The target was a galectin, a member of a family of carbohydrate-binding proteins. The site lay across several β-strands and their adjoining loops, and the binder was a 115-residue nanobody.

Target sequence: MDCCKMSHQLPHHVSIPGGLYPFRVITVSGIVLQNAKRFYINFCTESDIAFHFNPRFDENTVVRNTEIQGVWGTEERSLPFNMPFRQGHSFTVSITCQAECYSVRVDDQHLLDYAHRLKGLQAIGHLEVGGDLELSKVSV

Starting nanobody: QLQLVESGGGLVQAGGSMRLSCAASRNTLFFYMGWHRQAPGKQRELVAKIRRKGTRYADSVKGRFTISRDNTKNTVYLQMNSLKVEDTAVYYCAAGEGGDDYDYWGQGTQVTVSS

Co-folded model of the target and the binder:
């Protein structure tokens, strides 16, 4: 869904035409629910999750990982500052695919980089968003 | 809210076949769907899972069990062939969104494999 602001039924899927490539930007906006435990943004191939971005309020961190053939890799959990998402508040996440990593910004502030573990970027043709949020906008 | 109902369990002789079904209350395309089982006195263990076109099986069932999905019927299947007494357990259907955890569980169906 492009520029229209709409509530979406979750989990929400969007095709990424042509897959990912360097400098492609994916943007997700929404409102975290008041009693949210977790939400996620996934970049997926047909069978794997290339980038799982998972804010967890019940653990006060943002988990990042990759799932290949049903097996999760090692979680990355470090944050440069406090949890950037707040229950009950709106947010905008911008994820820029770069040659060597994903660069994630939350509300126009850089949060983290995530190095590519799946290197076939053009095969990453699916965006999934779900969990404890009201989704308002997705731009691919 | 997703609701899951298992069916198809029962008694079967070793070497036989059985198919379990898991009917979901809505479309499961973007969920992890899986079968778990719990034998008496043992921990619940993953048997098979499916997401999109990807599948994964426990080592103990590879080559004998097949997980599949019919999205038009909101149903996930577990085809169990060459059944062994060790496959005796309560089998649970489970679903999770994009994380490690399964958020939704059925009530289970008993599979008993007699020698």
């Amino acid at each position: 869904m492009d520029c229209c602001k709409m509530s979406h039924q979750l989990p929400h899927h969007v095709s990424i035409p042509g897959g990912l490539y360097p400098f492609r930007v994916i943007t997700v906006s929404g409102i975290v629910l008041q009693n949210a435990k977790r939400f996620y943004i996934n970049f997926c191939t047909e069978s794997d999750i290339a980038f799982h971005f998972n804010p967890r309020f019940d653990e006060n961190t943002v988990v990042r990982n990759t799932e290949i053939q049903g097996v999760w890799g090692t979680e990355e959990r470090s944050l440069p500052f406090n949890m950037p998402f707040r229950q009950g508040h709106s947010f905008t996440v911008s994820i820029t695919c770069q040659a060597e990593c994903y660069s994630v910004r939350v509300d126009d502030q850089h949060l983290l980089d995530y190095a590519h573990r799946l290197k076939g970027l053009q095969a990453i043709g699916h965006l999934e968003v779900g969990g404890d949020l009201e989704l308002s906008k997705v731009s691919v | 809210q997703l609701q899951l109902v298992e069916s198809g369990g029962g008694l079967v002789q070793a070497g036989g076949s059985m198919r379990l079904s898991c009917a979901a209350s809505r479309n499961t395309l973007f969920f992890y769907m899986g079968w778990h089982r719990q034998a008496p006195g043992k921990q619940r263990e993953l048997v098979a899972k499916i997401r999109r076109k990807g599948t994964r099986y426990a080592d103990s069932v590879k080559g004998r069990f097949t997980i599949s999905r019919d999205n038009t019927k909101n149903t996930v299947y577990l085809q169990m062939n060459s059944l062994k007494v060790e496959d005796t357990a309560v089998y649970y259907c489970a679903a999770g969104e994009g994380g490690d955890d399964y958020d939704y569980w059925g009530q289970g169906t008993q599979v008993t494999v007699s020698s």

Residues are numbered sequentially along each chain, not by an antibody scheme. The target's site included acidic residues (Glu46, Glu67, Glu128), aromatic rings (Tyr40, Trp72), histidines (His12, His13, His126) and the nonpolar Pro11 and Ile49. All structures and effects on binding were computed rather than measured. Each design was built from and compared with the current lead, initially the starting nanobody.

## Design 1: R51Q

R51Q lowered predicted affinity sharply. The binder's Arg51, in CDR2, had rested against target Ile49 and formed a salt bridge with Glu128. The variant had no reliable pose, plausibly because the shorter, neutral glutamine could not replace that charge pair.

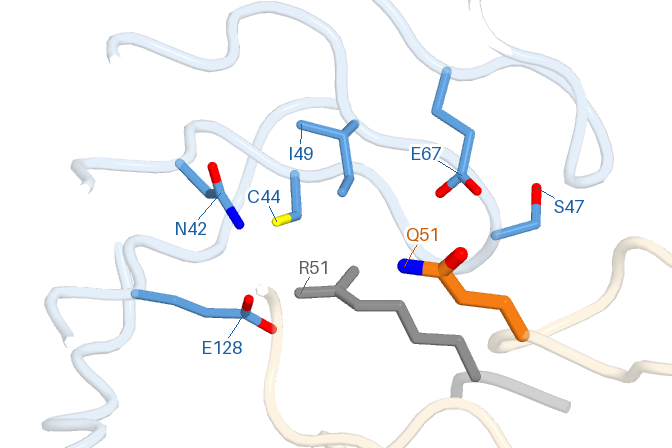
R51Q, with the old side chain in gray, the new one in orange and target residues, including Ile49 and Glu128, in blue. In every panel, a dashed line is a polar contact in that particular model; the text counts only contacts that most of the models share.

## Design 2: G54Q+D101N

With G54Q+D101N, computed binding went down. Gly54 in CDR2 had only grazed target Glu46 and Ser47, and Asp101 in CDR3 had made no lasting contact. The variant could not be placed with confidence, and these sparse contacts did not explain the loss.

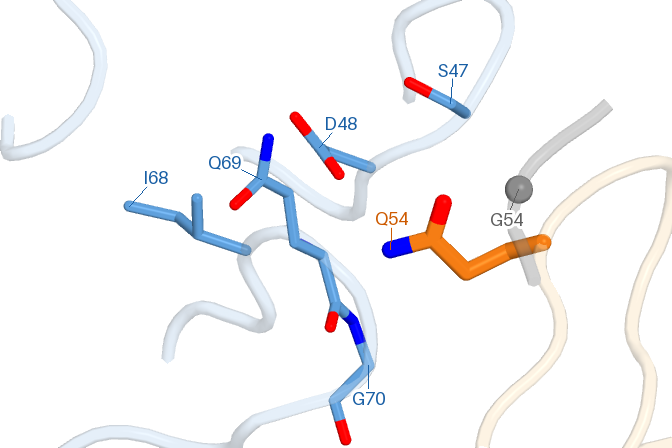
G54Q with target Ser47, Gln69 and Gly70.

## Design 3: K53Y

Predicted affinity fell steeply with K53Y. Lys53 in CDR2 had made only marginal contact with target Glu46 and Ser47, yet its replacement left no dependable pose. Its positive charge may have suited this acidic region, or the tyrosine ring may have fitted poorly.

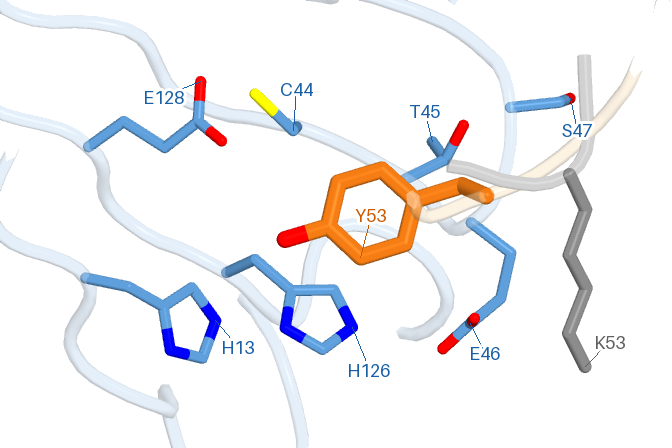
K53Y with target Glu46, Ser47 and Glu128.

## Design 4: F31V

F31V caused a large drop in computed binding. Phe31 in CDR1 had lain against target Pro11, and the variant's placement was uncertain. Aromatic rings stack well on proline, and valine was probably too short to cover the same surface.

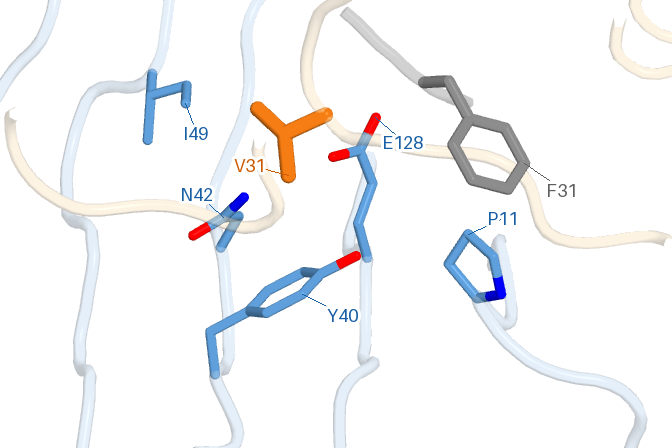
F31V with target Pro11 and Tyr40.

## Design 5: R51F+G98L

Computed binding went far down with R51F+G98L. Phenylalanine could not reproduce the salt bridge from Arg51 to target Glu128. In CDR3, leucine added bulk where the Gly98 backbone had hydrogen-bonded to target Asn42 and His52. No convincing pose emerged, and the two effects could not be separated.

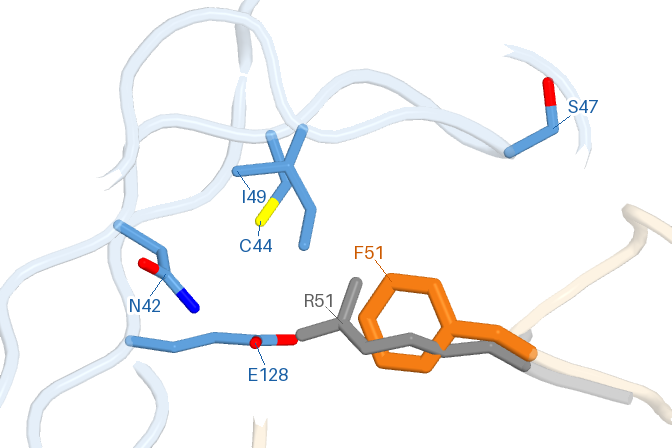
R51F with target Ile49 and Glu128.

## Design 6: F30L+G98Y

F30L+G98Y raised predicted affinity sharply. In CDR1, Phe30 had contacted target Pro11 and His13; Leu30 kept both and added His12 and Glu128. Tyr98 lay against target Tyr40, replacing the backbone hydrogen bonds of Gly98. Elsewhere, the binder lost the packing of Tyr32 against Ile49, the salt bridge from Lys49 to Glu67 and the hydrogen bond from Arg52 to His13.

The new packing apparently outweighed these losses, although neither change could be credited alone. Both were carried forward in the current lead.

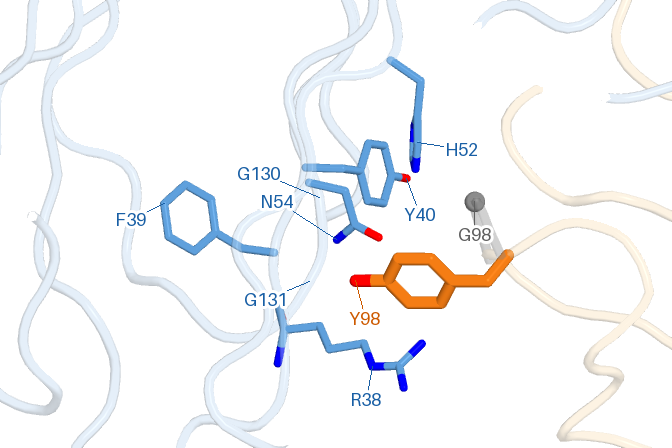
G98Y with target Tyr40, His52 and Asn54, the old binder overlaid on the new pose.

## Design 7: G54A

Computed binding went up with G54A, which was added to the current lead. Gly54 had grazed target Glu46 and Ser47, and Ala54 touched Ser47 and Gly70 just as lightly. Nearby, however, binder Lys53 gained packing against target Ser47, and binder Arg56 against Val71. Alanine restricts the backbone more than glycine and may have steadied CDR2.

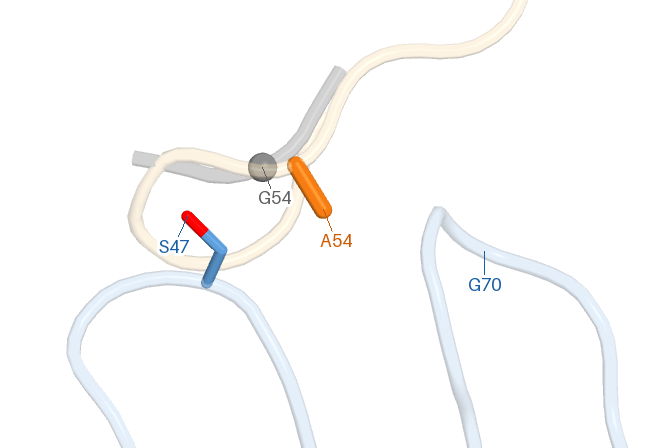
G54A with target Ser47 and Gly70.

## Design 8: L29G+R51Y

Predicted affinity fell markedly with L29G+R51Y. Leu29 in CDR1 had no persistent target contact, whereas Arg51 had still engaged target Ile49 and Glu128. The pose was unresolved. The missing salt bridge was a likely cause, though glycine might also have loosened CDR1.

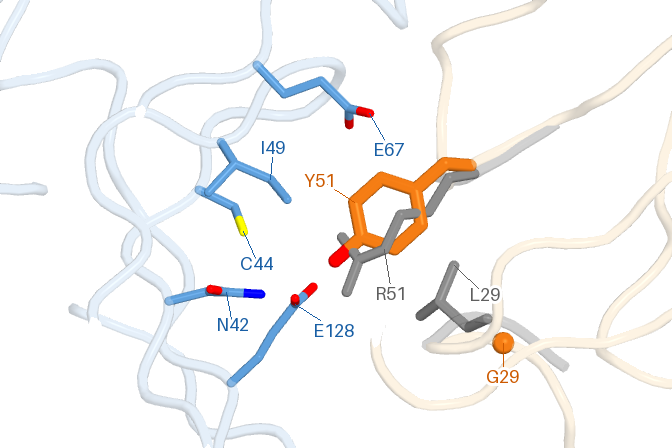
L29G+R51Y overlaid on the earlier design's pose, with target Ile49, Glu67 and Glu128.

## Design 9: R52S

R52S sent computed binding far down. Arg52 in CDR2 had packed against and hydrogen-bonded to target His126 while forming a second salt bridge to Glu128. Serine offers neither the reach nor the charge, which may be why no reliable complex was modelled.

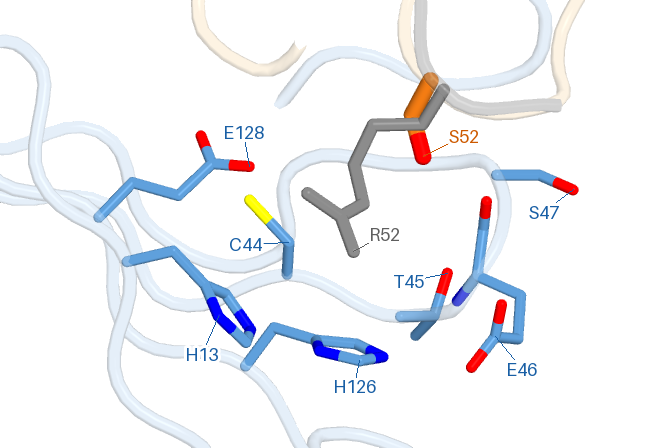
R52S overlaid on the earlier design's pose, with target His126 and Glu128.

## Design 10: R51Y+K53G

R51Y+K53G produced a steep fall in predicted affinity. In the current lead, Lys53 lay against target Glu46 and Ser47, forming both a salt bridge and a backbone-to-backbone hydrogen bond with Glu46. With Arg51 also replaced, target Glu46 and Glu128 each lost a positive partner, a plausible reason why the variant found no clear pose.

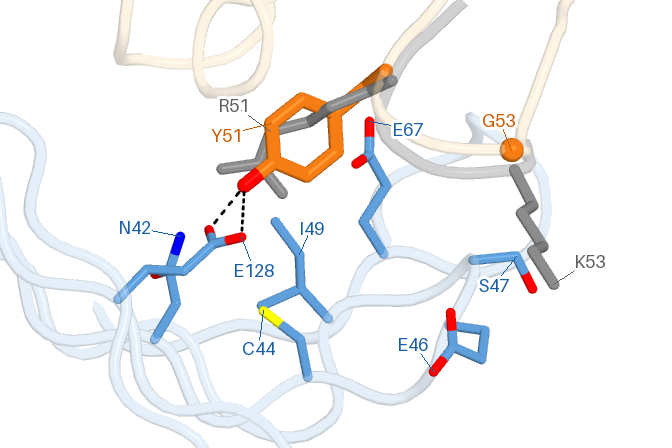
R51Y+K53G with target Glu46, Ile49 and Glu128.

## Design 11: R56V+G99D

Predicted affinity rose with R56V+G99D, and this design became the current lead. In CDR2, Val56 kept the contact of Arg56 with target Gly70 but not that with Val71. In CDR3, Gly99 had made no consistent contact, whereas Asp99 packed against target Trp72 and hydrogen-bonded to it. This may have offset the unfavorable closeness of Asp99 to the similarly charged target Glu67, but neither change was tested alone.

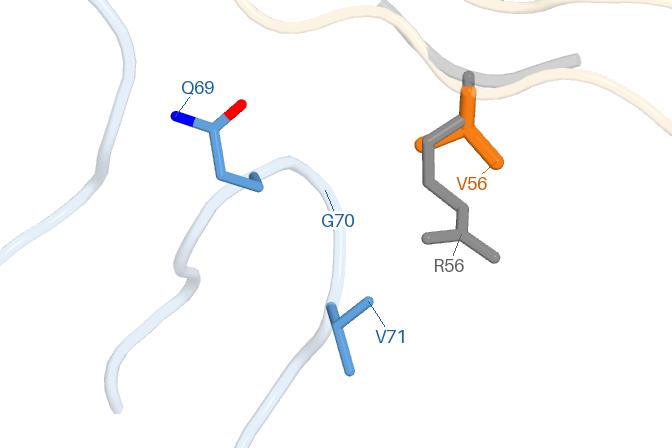
R56V with target Gln69, Gly70 and Val71.

## Design 12: R52Y+Y98V

With R52Y+Y98V, computed binding went down sharply. Arg52 had contacted target Cys44, Glu46 and His126 and paired with Glu128, while Tyr98 had rested on target Tyr40. The variant gave no trustworthy pose; loss of the charge, the aromatic packing or both could have been responsible.

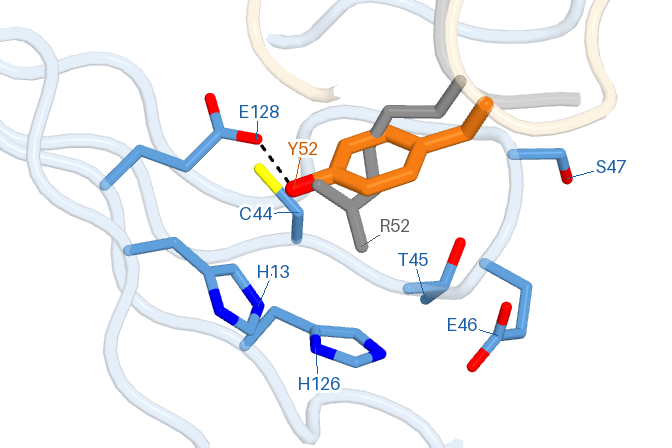
R52Y with target Cys44, Glu46, His126 and Glu128.

## Design 13: R52K

R52K lowered predicted affinity. Lys52 kept the salt bridge to target Glu128 and the contact with Glu46, but no longer packed against Cys44 or His126. Hydrogen bonds from binder Arg26 and Lys53 to the backbones of target Leu10 and Glu46, respectively, also disappeared. Charge thus seemed to supply only part of arginine's contribution, with its broad guanidinium group probably adding packing.

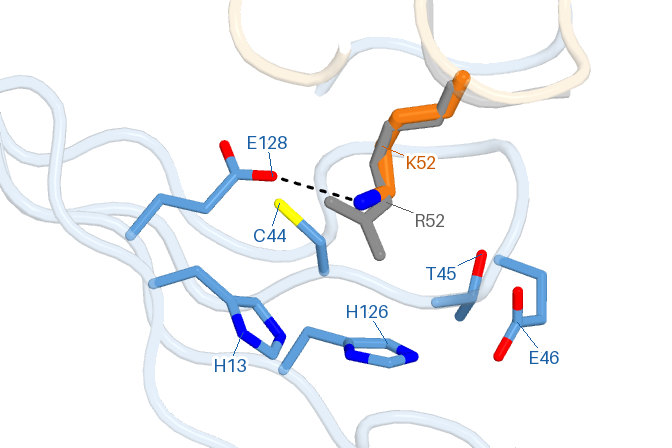
R52K with target Cys44, Glu46, His126 and Glu128.

## Design 14: R51Y+D99N

A large fall in computed binding followed R51Y+D99N. Arg51 had paired with target Glu128, and Asp99 had engaged target Trp72 close to Glu67. Asparagine should have eased the repulsion from Glu67, but any benefit was hidden in a variant that also lacked Arg51 and could not be placed reliably.

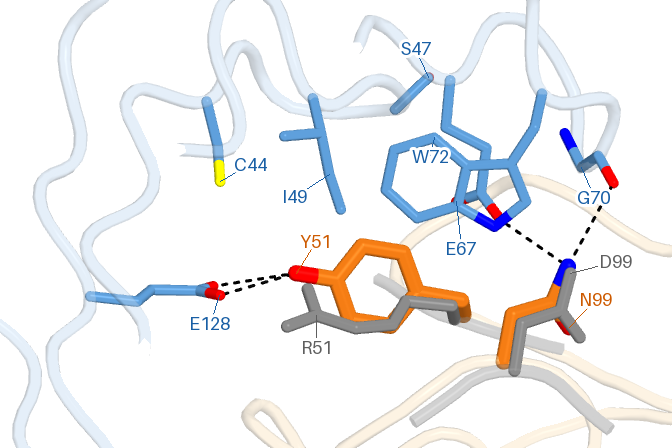
R51Y+D99N with target Glu67, Trp72 and Glu128.

## Design 15: R51Y

Predicted affinity fell steeply with R51Y alone. Tyr51 packed against target Ile49 and hydrogen-bonded to Glu128, where Arg51 had formed a salt bridge. A neutral hydrogen bond appeared to be a poor substitute for the charge pair, consistent with the losses in every design that replaced Arg51.

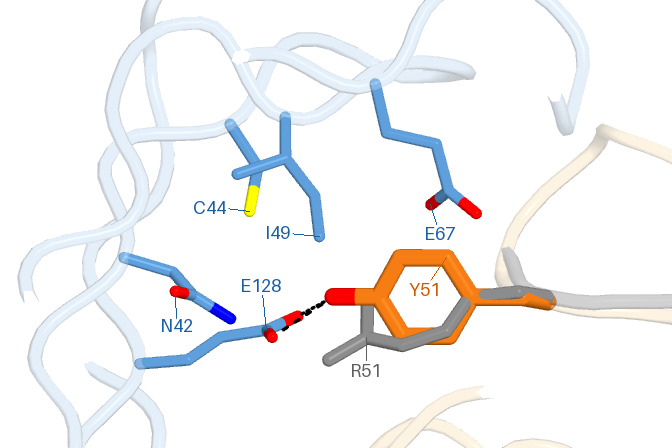
R51Y with target Ile49 and Glu128.

## The preferred interface

Design 11 ranked best overall. It carried F30L+G54A+R56V+G98Y+G99D, had a confidently modelled interface, and stood far above the starting nanobody in predicted affinity.

Final sequence: QLQLVESGGGLVQAGGSMRLSCAASRNTLLFYMGWHRQAPGKQRELVAKIRRKATVYADSVKGRFTISRDNTKNTVYLQMNSLKVEDTAVYYCAAGEYDDDYDYWGQGTQVTVSS

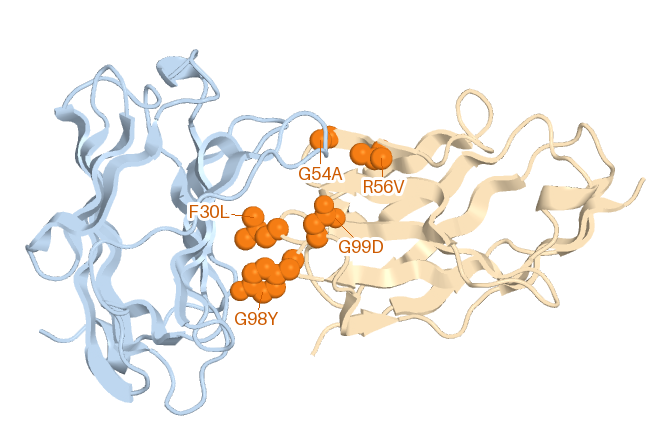
The final complex, with the target in pale blue, the binder in pale orange and side chains that differ from the start as orange spheres.

The predictions favored a positively charged CDR2 facing the target's acidic residues, with binder Arg51 and Arg52 paired with Glu128 and binder Lys53 with Glu46. Around this core, they favored an aromatic Phe31 against target Pro11 and a small alanine at binder position 54. Other preferences were supported only in pairs: aliphatic Leu30 against target Pro11 to His13 together with aromatic Tyr98 against Tyr40, and compact Val56 against Gly70 together with hydrogen-bonding Asp99 at Trp72.

The changes to avoid, by these predictions, were neutral residues at binder positions 51 to 53, whether small, polar or aromatic, and a short side chain such as valine at position 31. At position 52, even lysine fell short of arginine in computed binding, suggesting that this site called for shape as well as charge.